The target is a TonB-dependent hemin and ferrichrome receptor from the Klebsiella/Raoultella group, possibly just one domain of it. The site lies mostly on β-strands, where nonpolar side chains mingle with polar and charged ones.

Target sequence: MTVAGGDEFLRGILVYSRRDGQETENNSGTVDAYPANWHSDAFLASGIWQPNDEHKLTSTFDYYHKTNHTHYDTRDSSGNSTIGTANQTSQTRRWGLSLKDDWTPMNDYLDSVSTKIYYQHTEAHDWTYMPDSVTRRMQTVNSNYDTDTRACRPRWRKPRAATI

Starting binder: SNYEFEDYDGENSAVLGHSDVDLSESDLKELIELMDEAFDAYDELADALFDPSREDEQEELQEEYDEAMEKLQDKAEEILDRA

Folding the sequences together gives this model.
């Protein structure tokens, strides 16, 4: 789903995409660590605001979420099962926000200045429900990861003929 | 200013308002492809982050993800700048 519009001073675009998937049955019947089913949601919003001839402000927001369900079902024709049944759920989620200012000063000192600020958050979670290798009791194993990233990138363009 | 919504079947495309934004079917397809590529690259990076044995791959995967996101952002800005 995409929505776009605006005018010369303010314009934007919104994009939403959802994807779904599921494991197809294998002909061999062997155990495989493929996801049983998954879905993802992706969102992008970007906009430009140009209130005057000197400044153009660009902002972009992105968001992504994915959930993954995997089922391990150990079987072979010889009866050699080593693991048994396990279920794993994985989730990952991230979002990012950026803001860019493209400044074109109407003077003799600079042709253009571009400054961008970016922030990103990333997180992931896993849940595995499986038997303990020693006690054989069912248990849940959790794993979590999250990270924040921040950056600022000032740049200018079109230096004078002198090399620095 | 005036804004109108139009929904397109399948790809769920719309034009917002009385618009200087020119969004073609090929632009829409390219945006969606760039989103898919960026988030597929993210999925690979996220998988590697949970695996300590893949630490050498993490930097390369991070660079691939960063490039894919930059291409996506650049395409969105290109479409908005054509007004």
């Amino acid at each position: 789903m995409t929505v776009a519009g605006g005018d010369e001073f303010l314009r934007g675009i919104l994009v939403y995409s959802r994807r779904d998937g599921q494991e197809t049955e294998n002909n061999s019947g062997t155990v495989d660590a493929y996801p049983a089913n998954w879905h993802s949601d992706a969102f992008l919003a970007s906009g430009i605001w140009q209130p005057n001839d000197e400044h153009k402000l660009t902002s972009t927001f992105d968001y992504y979420h994915k959930t993954n369900h995997t089922h391990y079902d150990t079987r072979d024709s010889s009866g050699n099962s080593t693991i048994g049944t396990a279920n794993q759920t994985s989730q990952t989620r991230r979002w990012g926000l950026s803001l860019k200012d493209d400044w074109t000063p109407m003077n003799d000192y600079l042709d253009s200045v571009s400054t961008k600020i970016y922030y990103q958050h990333t997180e992931a979670h896993d849940w595995t429900y499986m038997p303990d290798s020693v006690t054989r009791r069912m248990q849940t194993v959790n794993s979590n990861y999250d990270t924040d990233t921040r950056a600022c990138r000032p740049r200018w363009r079109k230096p004078r003929a002198a090399t620095i | 200013s005036n804004y109108e919504f139009e929904d397109y079947d399948g790809e769920n495309s719309a034009v917002l308002g009385h618009s200087d934004v020119d969004l073609s079917e090929s632009d829409l397809k390219e945006l969606i492809e760039l989103m898919d590529e960026a988030f597929d690259a993210y999925d690979e990076l996220a998988d590697a982050l949970f695996d300590p044995s893949r630490e050498d791959e993490q930097e390369e995967l991070q660079e691939e993800y960063d490039e894919a996101m930059e291409k996506l952002q650049d395409k969105a800005e290109e479409i908005l700048d054509r007004a």

The binder has 83 residues. Initially, its strand pairs with the target's backbone at T2 and A4, while its two helices lie across the sheet. All structures and binding effects here are model predictions, not experimental findings. Each candidate is built on the incumbent, the best design so far, and compared with it.

## Candidate 1

With N to E at position 12, predicted affinity is maintained. This strand residue loses its backbone hydrogen bond to target T2 and only grazes target M1, suggesting that those contacts matter little. The starting design remains the incumbent.

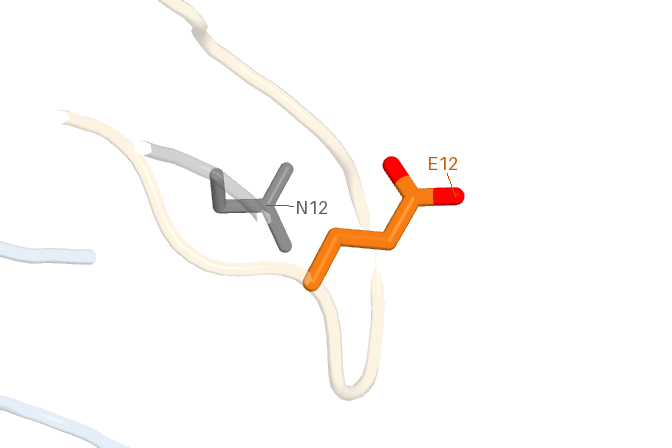
N to E at position 12, with the old binder overlaid on the new pose and no target residue near enough to draw; close-ups show old side chains gray, new ones orange and target residues blue. Throughout, dashed lines are the polar contacts of just the one model drawn; some don't hold up in repeat predictions, and the text doesn't count them.

## Candidate 2

Carrying S to G at position 19, the binder is predicted to interact more strongly than the incumbent. The loop serine rested against target G5, whereas glycine merely brushes target G6 and L10. The pose shifts: the binder's strand leaves target T2 and A4, binder N12 pairs with the backbone of target R18, and binder S13 hydrogen-bonds to target S17. Glycine's flexibility may allow this new pairing. The substitution is kept.

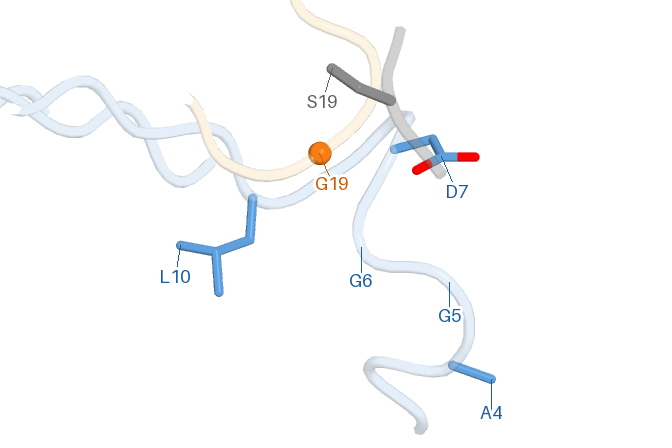
S to G at position 19, with target A4, G5, G6, D7 and L10.

## Candidate 3

Given A to G at position 14, the binder is expected to perform like the incumbent. Either residue hydrogen-bonds to target Y16 through the backbone, so the methyl group appears dispensable. Alanine stays.

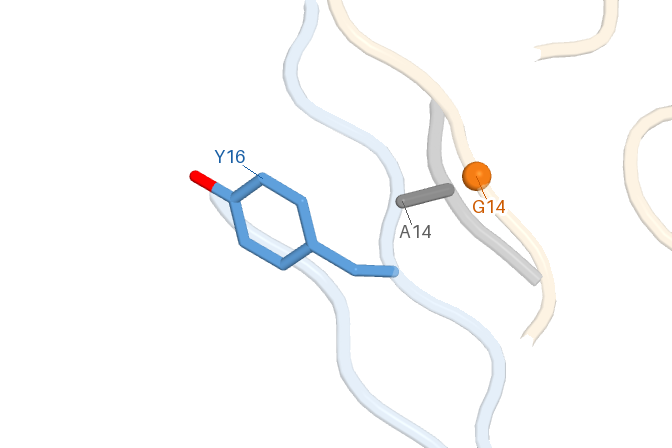
A to G at position 14, with target Y16.

## Candidate 4

Following N to Y at position 12 and H to E at position 18, the target is predicted to be bound less well. The pose shifts, and these positions lose their backbone bonds to target R18 and G12, respectively. Y12 finds no steady partner, while E18 only skims target G5 and G6. Disrupted strand pairing probably explains the loss, though neither substitution can be singled out. Both are dropped.

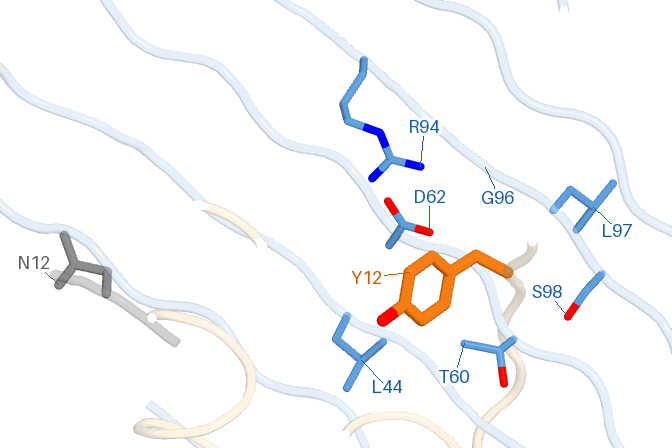
N to Y at position 12, with the old binder overlaid on the new pose, beside target L44, T60, D62 and R94.

## Candidate 5

The computed outcome of D to N at position 36 and F to Y at position 39 is no real change in binding. In the first helix, N36 still lies against target R19 but forfeits the salt bridge, and Y39 meets target A42 and Y64 as phenylalanine did. The bridge may be expendable, perhaps because binder D40 also lies within reach of that arginine. The incumbent stands.

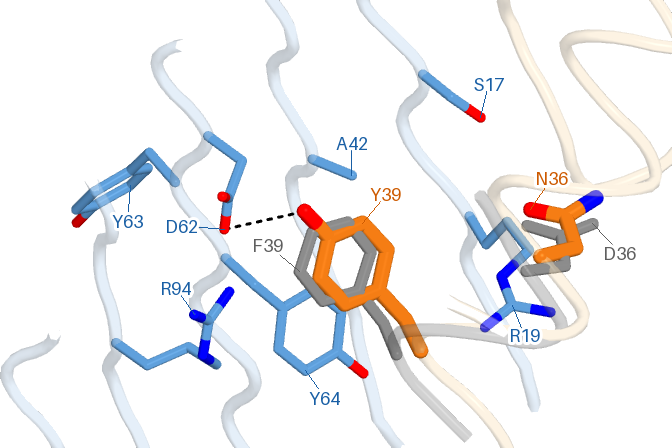
D to N at position 36 and F to Y at position 39, with target R19, A42 and Y64.

## Candidate 6

With L to H at position 16, predicted affinity worsens. Leucine both packed against target L14 and paired with its backbone; histidine makes only glancing contact with target A4. The bonds to target S17 and R18 also disappear, suggesting that a nonpolar side chain here holds the strand in place. Leucine is retained.

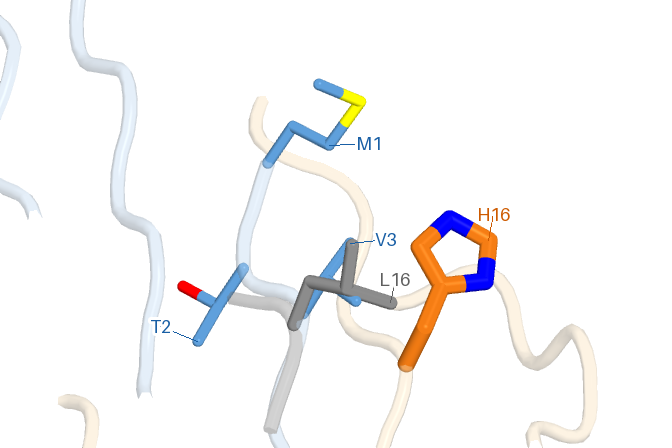
L to H at position 16, with the old binder overlaid on the new pose, beside target M1, T2 and V3.

## Candidate 7

Carrying D to M at position 20 and A to M at position 76, the binder forms a weaker modelled interaction. Both original residues had little target contact. M20, in the loop, now lies against target D7 and E8, and M76, in the second helix, against target I13, L44 and S46. However, the pose shifts and the strand releases target S17 and R18, which may outweigh the added packing. Neither is kept.

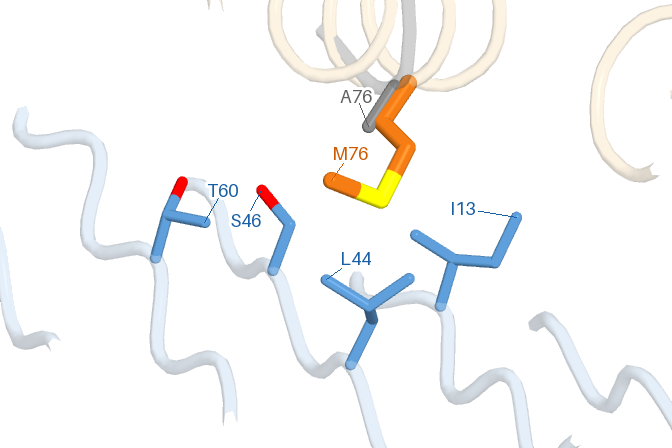
A to M at position 76, with target I13, L44, S46 and T60.

## Candidate 8

Given A to E at position 14 and F to N at position 50, the binder is predicted to underperform the incumbent. Position 14 switches backbone partners from target Y16 to T2, as the strand reverts toward its starting arrangement. In the first helix, N50 trades aromatic packing against target A124, N144 and Y145 for hydrogen bonds to target D126 and S143. The displaced strand is a plausible cause, and the pair is discarded.

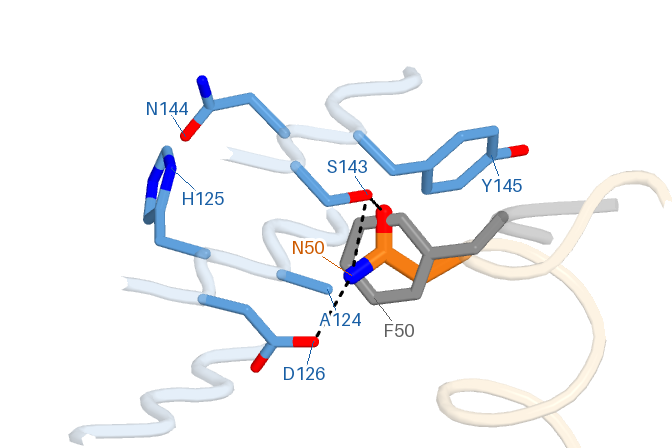
F to N at position 50, with target A124, D126, S143 and Y145.

## Candidate 9

Following F to N at position 50 and D to N at position 81, the target is expected to be bound better. N50 keeps much of phenylalanine's packing, against target A124, S143 and Y145, and adds a hydrogen bond to that serine. In the second helix, N81 replaces a salt bridge to target K56 with a hydrogen bond. Neutral amides seem to suit these partly polar spots, although the credit cannot be divided. The result also casts suspicion on E14 in candidate 8. Both substitutions enter the incumbent.

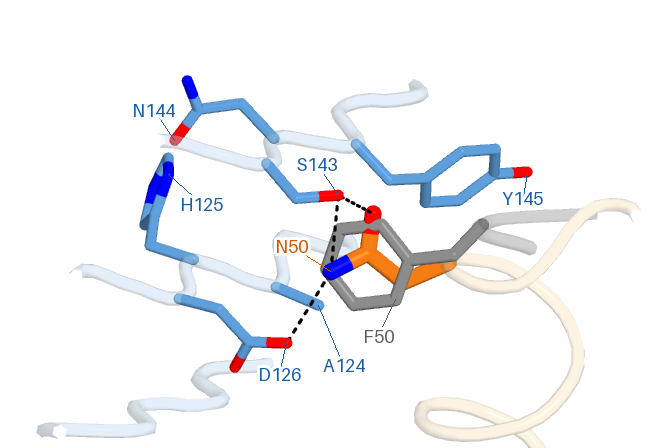
F to N at position 50, with target A124, S143, N144 and Y145.

## Candidate 10

The predicted outcome of A to V at position 76 and N to Y at position 81 is a large loss of binding. Valine, like alanine, scarcely reaches the target. Tyrosine gives up the hydrogen bond to target K56, instead packing against target I48 and K56 and bonding to target Q50. The pose shifts, and the binder's strand loses contacts with target S17, R19 and D20. Accommodating the bulky ring may be responsible. The incumbent is unchanged.

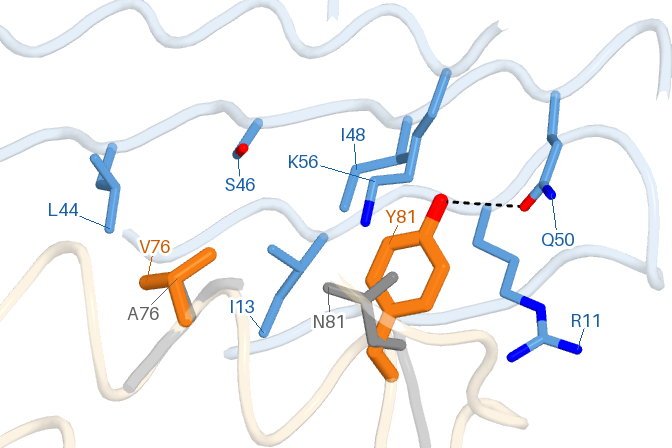
A to V at position 76 and N to Y at position 81, with target L44, I48, Q50 and K56.

## Candidate 11

With L to R at position 80, predicted affinity worsens sharply. This second-helix leucine nestled among target R11, G12, I13, S46, G47 and I48. With arginine, the binder cannot be placed reliably, so its contacts are uncertain. A long, charged side chain probably fits poorly on this largely nonpolar patch next to another arginine. Leucine stays.

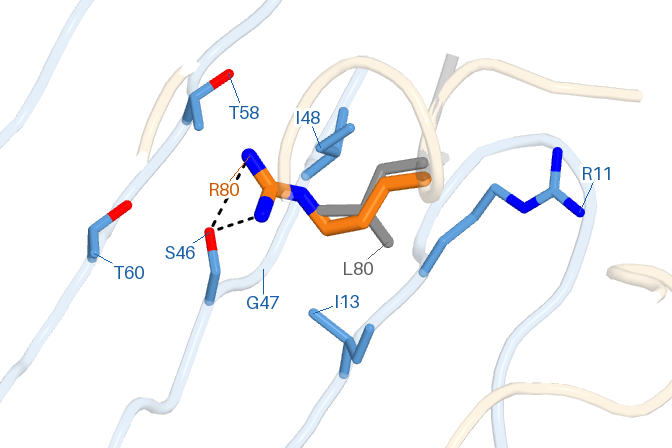
L to R at position 80, with target R11, I13, S46, G47 and I48.

## Candidate 12

Carrying A to K at position 83, the binder forms an interaction predicted to match the incumbent's. The terminal alanine rested on target R11, which lysine only grazes. That contact appears to contribute little, and the substitution is not adopted.

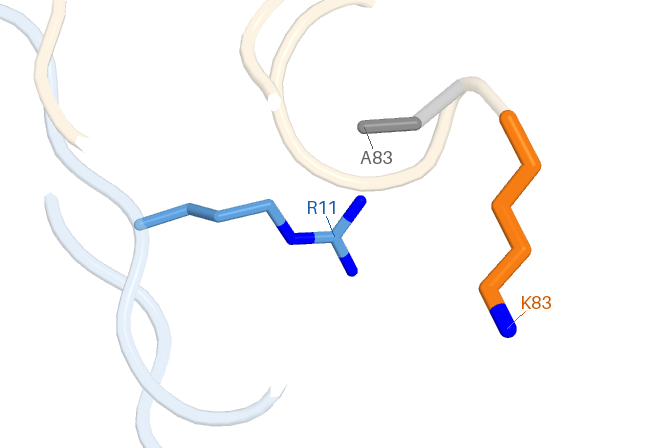
A to K at position 83, with target R11.

## Candidate 13

Given Y to L at position 42 and L to F at position 72, the binder is expected to underperform the incumbent. In the first helix, L42 keeps tyrosine's packing against target Y64, T92 and R94, but loses contact with target T122 and hydrogen bonds to target T92 and the R93 backbone. In the second, F72 meets target L44 just as leucine did. The missing tyrosine is the likelier cause, though it is not tested alone. Both are dropped.

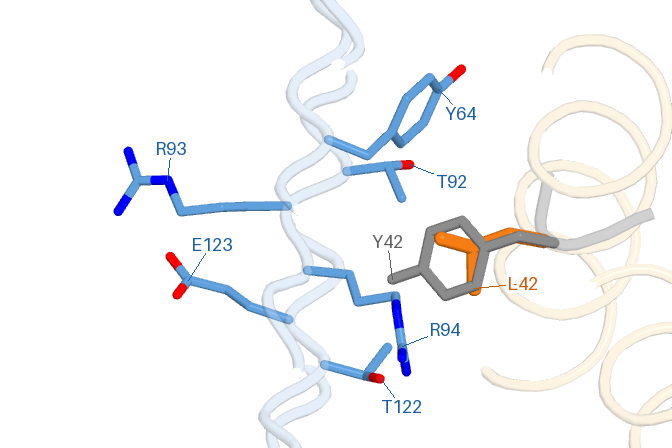
Y to L at position 42, with target Y64, T92, R93, R94 and T122.

## Candidate 14

Following D to E at position 43, the target is predicted to be bound less well. Either acid on the first helix hydrogen-bonds to target Y64 and forms a salt bridge with target K66, and glutamate adds packing against that lysine. Binder N50 loses touch with target Y145, but the contacts offer no clear explanation. Aspartate is retained.

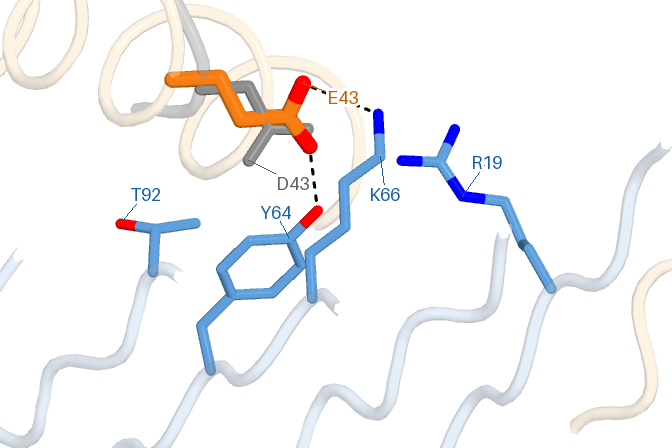
D to E at position 43, with target R19, Y64, K66 and T92.

## Candidate 15

The computed outcome of E to L at position 11 and L to Q at position 16 is a loss of binding. L11 abandons glutamate's contacts with target S17 and R19 to pair with the backbone of target M1. Q16 leaves target L14 and barely reaches target A4. As in candidate 6, a polar residue at position 16 accompanies lost strand pairing, although L11 may share the blame. Neither is kept.

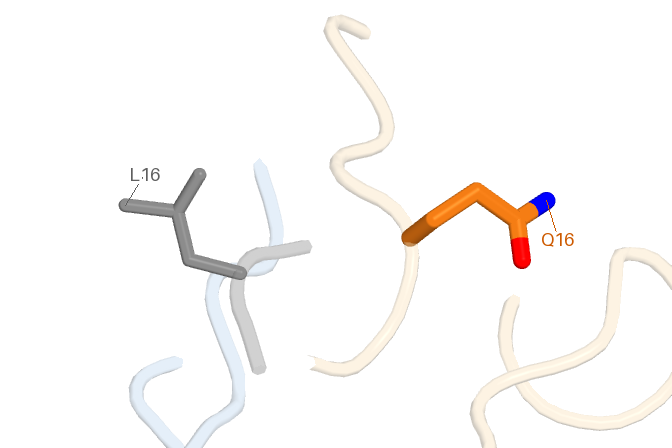
L to Q at position 16, with the old binder overlaid on the new pose and no target residue near enough to draw.

## Candidate 16

With H to F at position 18 and A to V at position 76, predicted affinity improves. F18 preserves histidine's backbone bond to target G12 and adds packing against target R11 and G12. V76 rests on target L44, which alanine hardly reached, and binder Q73 gains a hydrogen bond to target T60. Added nonpolar contact without a change of pose probably helps, though neither substitution is isolated. Valine's presence here points toward Y81 as the problem in candidate 10. Both are kept.

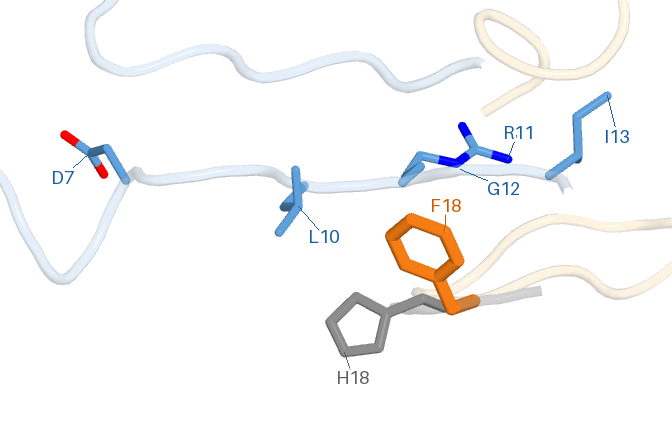
H to F at position 18, with target L10, R11, G12 and I13.

## What the target favors

The best design is candidate 16, which carries F18, G19, N50, V76 and N81 and is predicted to bind far better than the starting design.

Final binder: SNYEFEDYDGENSAVLGFGDVDLSESDLKELIELMDEAFDAYDELADALNDPSREDEQEELQEEYDEAMEKLQDKVEEILNRA

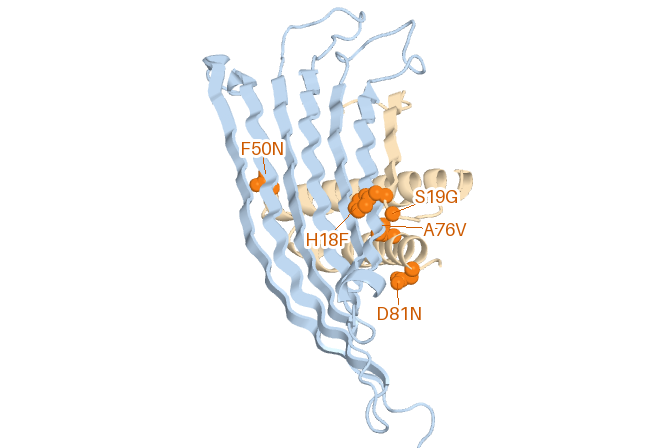
The final complex, with the target pale blue, the binder pale orange and side chains that differ from the start as orange spheres.

The predictions favor a binder strand, spanning positions 10 to 18, that pairs with the target's backbone from D20 to G12. It does best with nonpolar L16 against target L14, aromatic F18 against target R11, and flexible G19 just beyond.

On the first helix, they favor Y42, which offers both a ring and a hydroxyl, the short acid D43 beside target Y64 and K66, and the amide N50 near target S143. On the second, they favor L80 on the patch around target I13 and I48, compact V76 against target L44, and N81 beside target K56. The preferences at positions 18, 42, 50, 76 and 81 rest on paired substitutions and are less certain.

The predictions disfavor arginine at position 80, polar residues at 16, a longer acid at 43 and probably a bulky ring at 81. Above all, they argue against gaining local contacts at the cost of the strand pairing.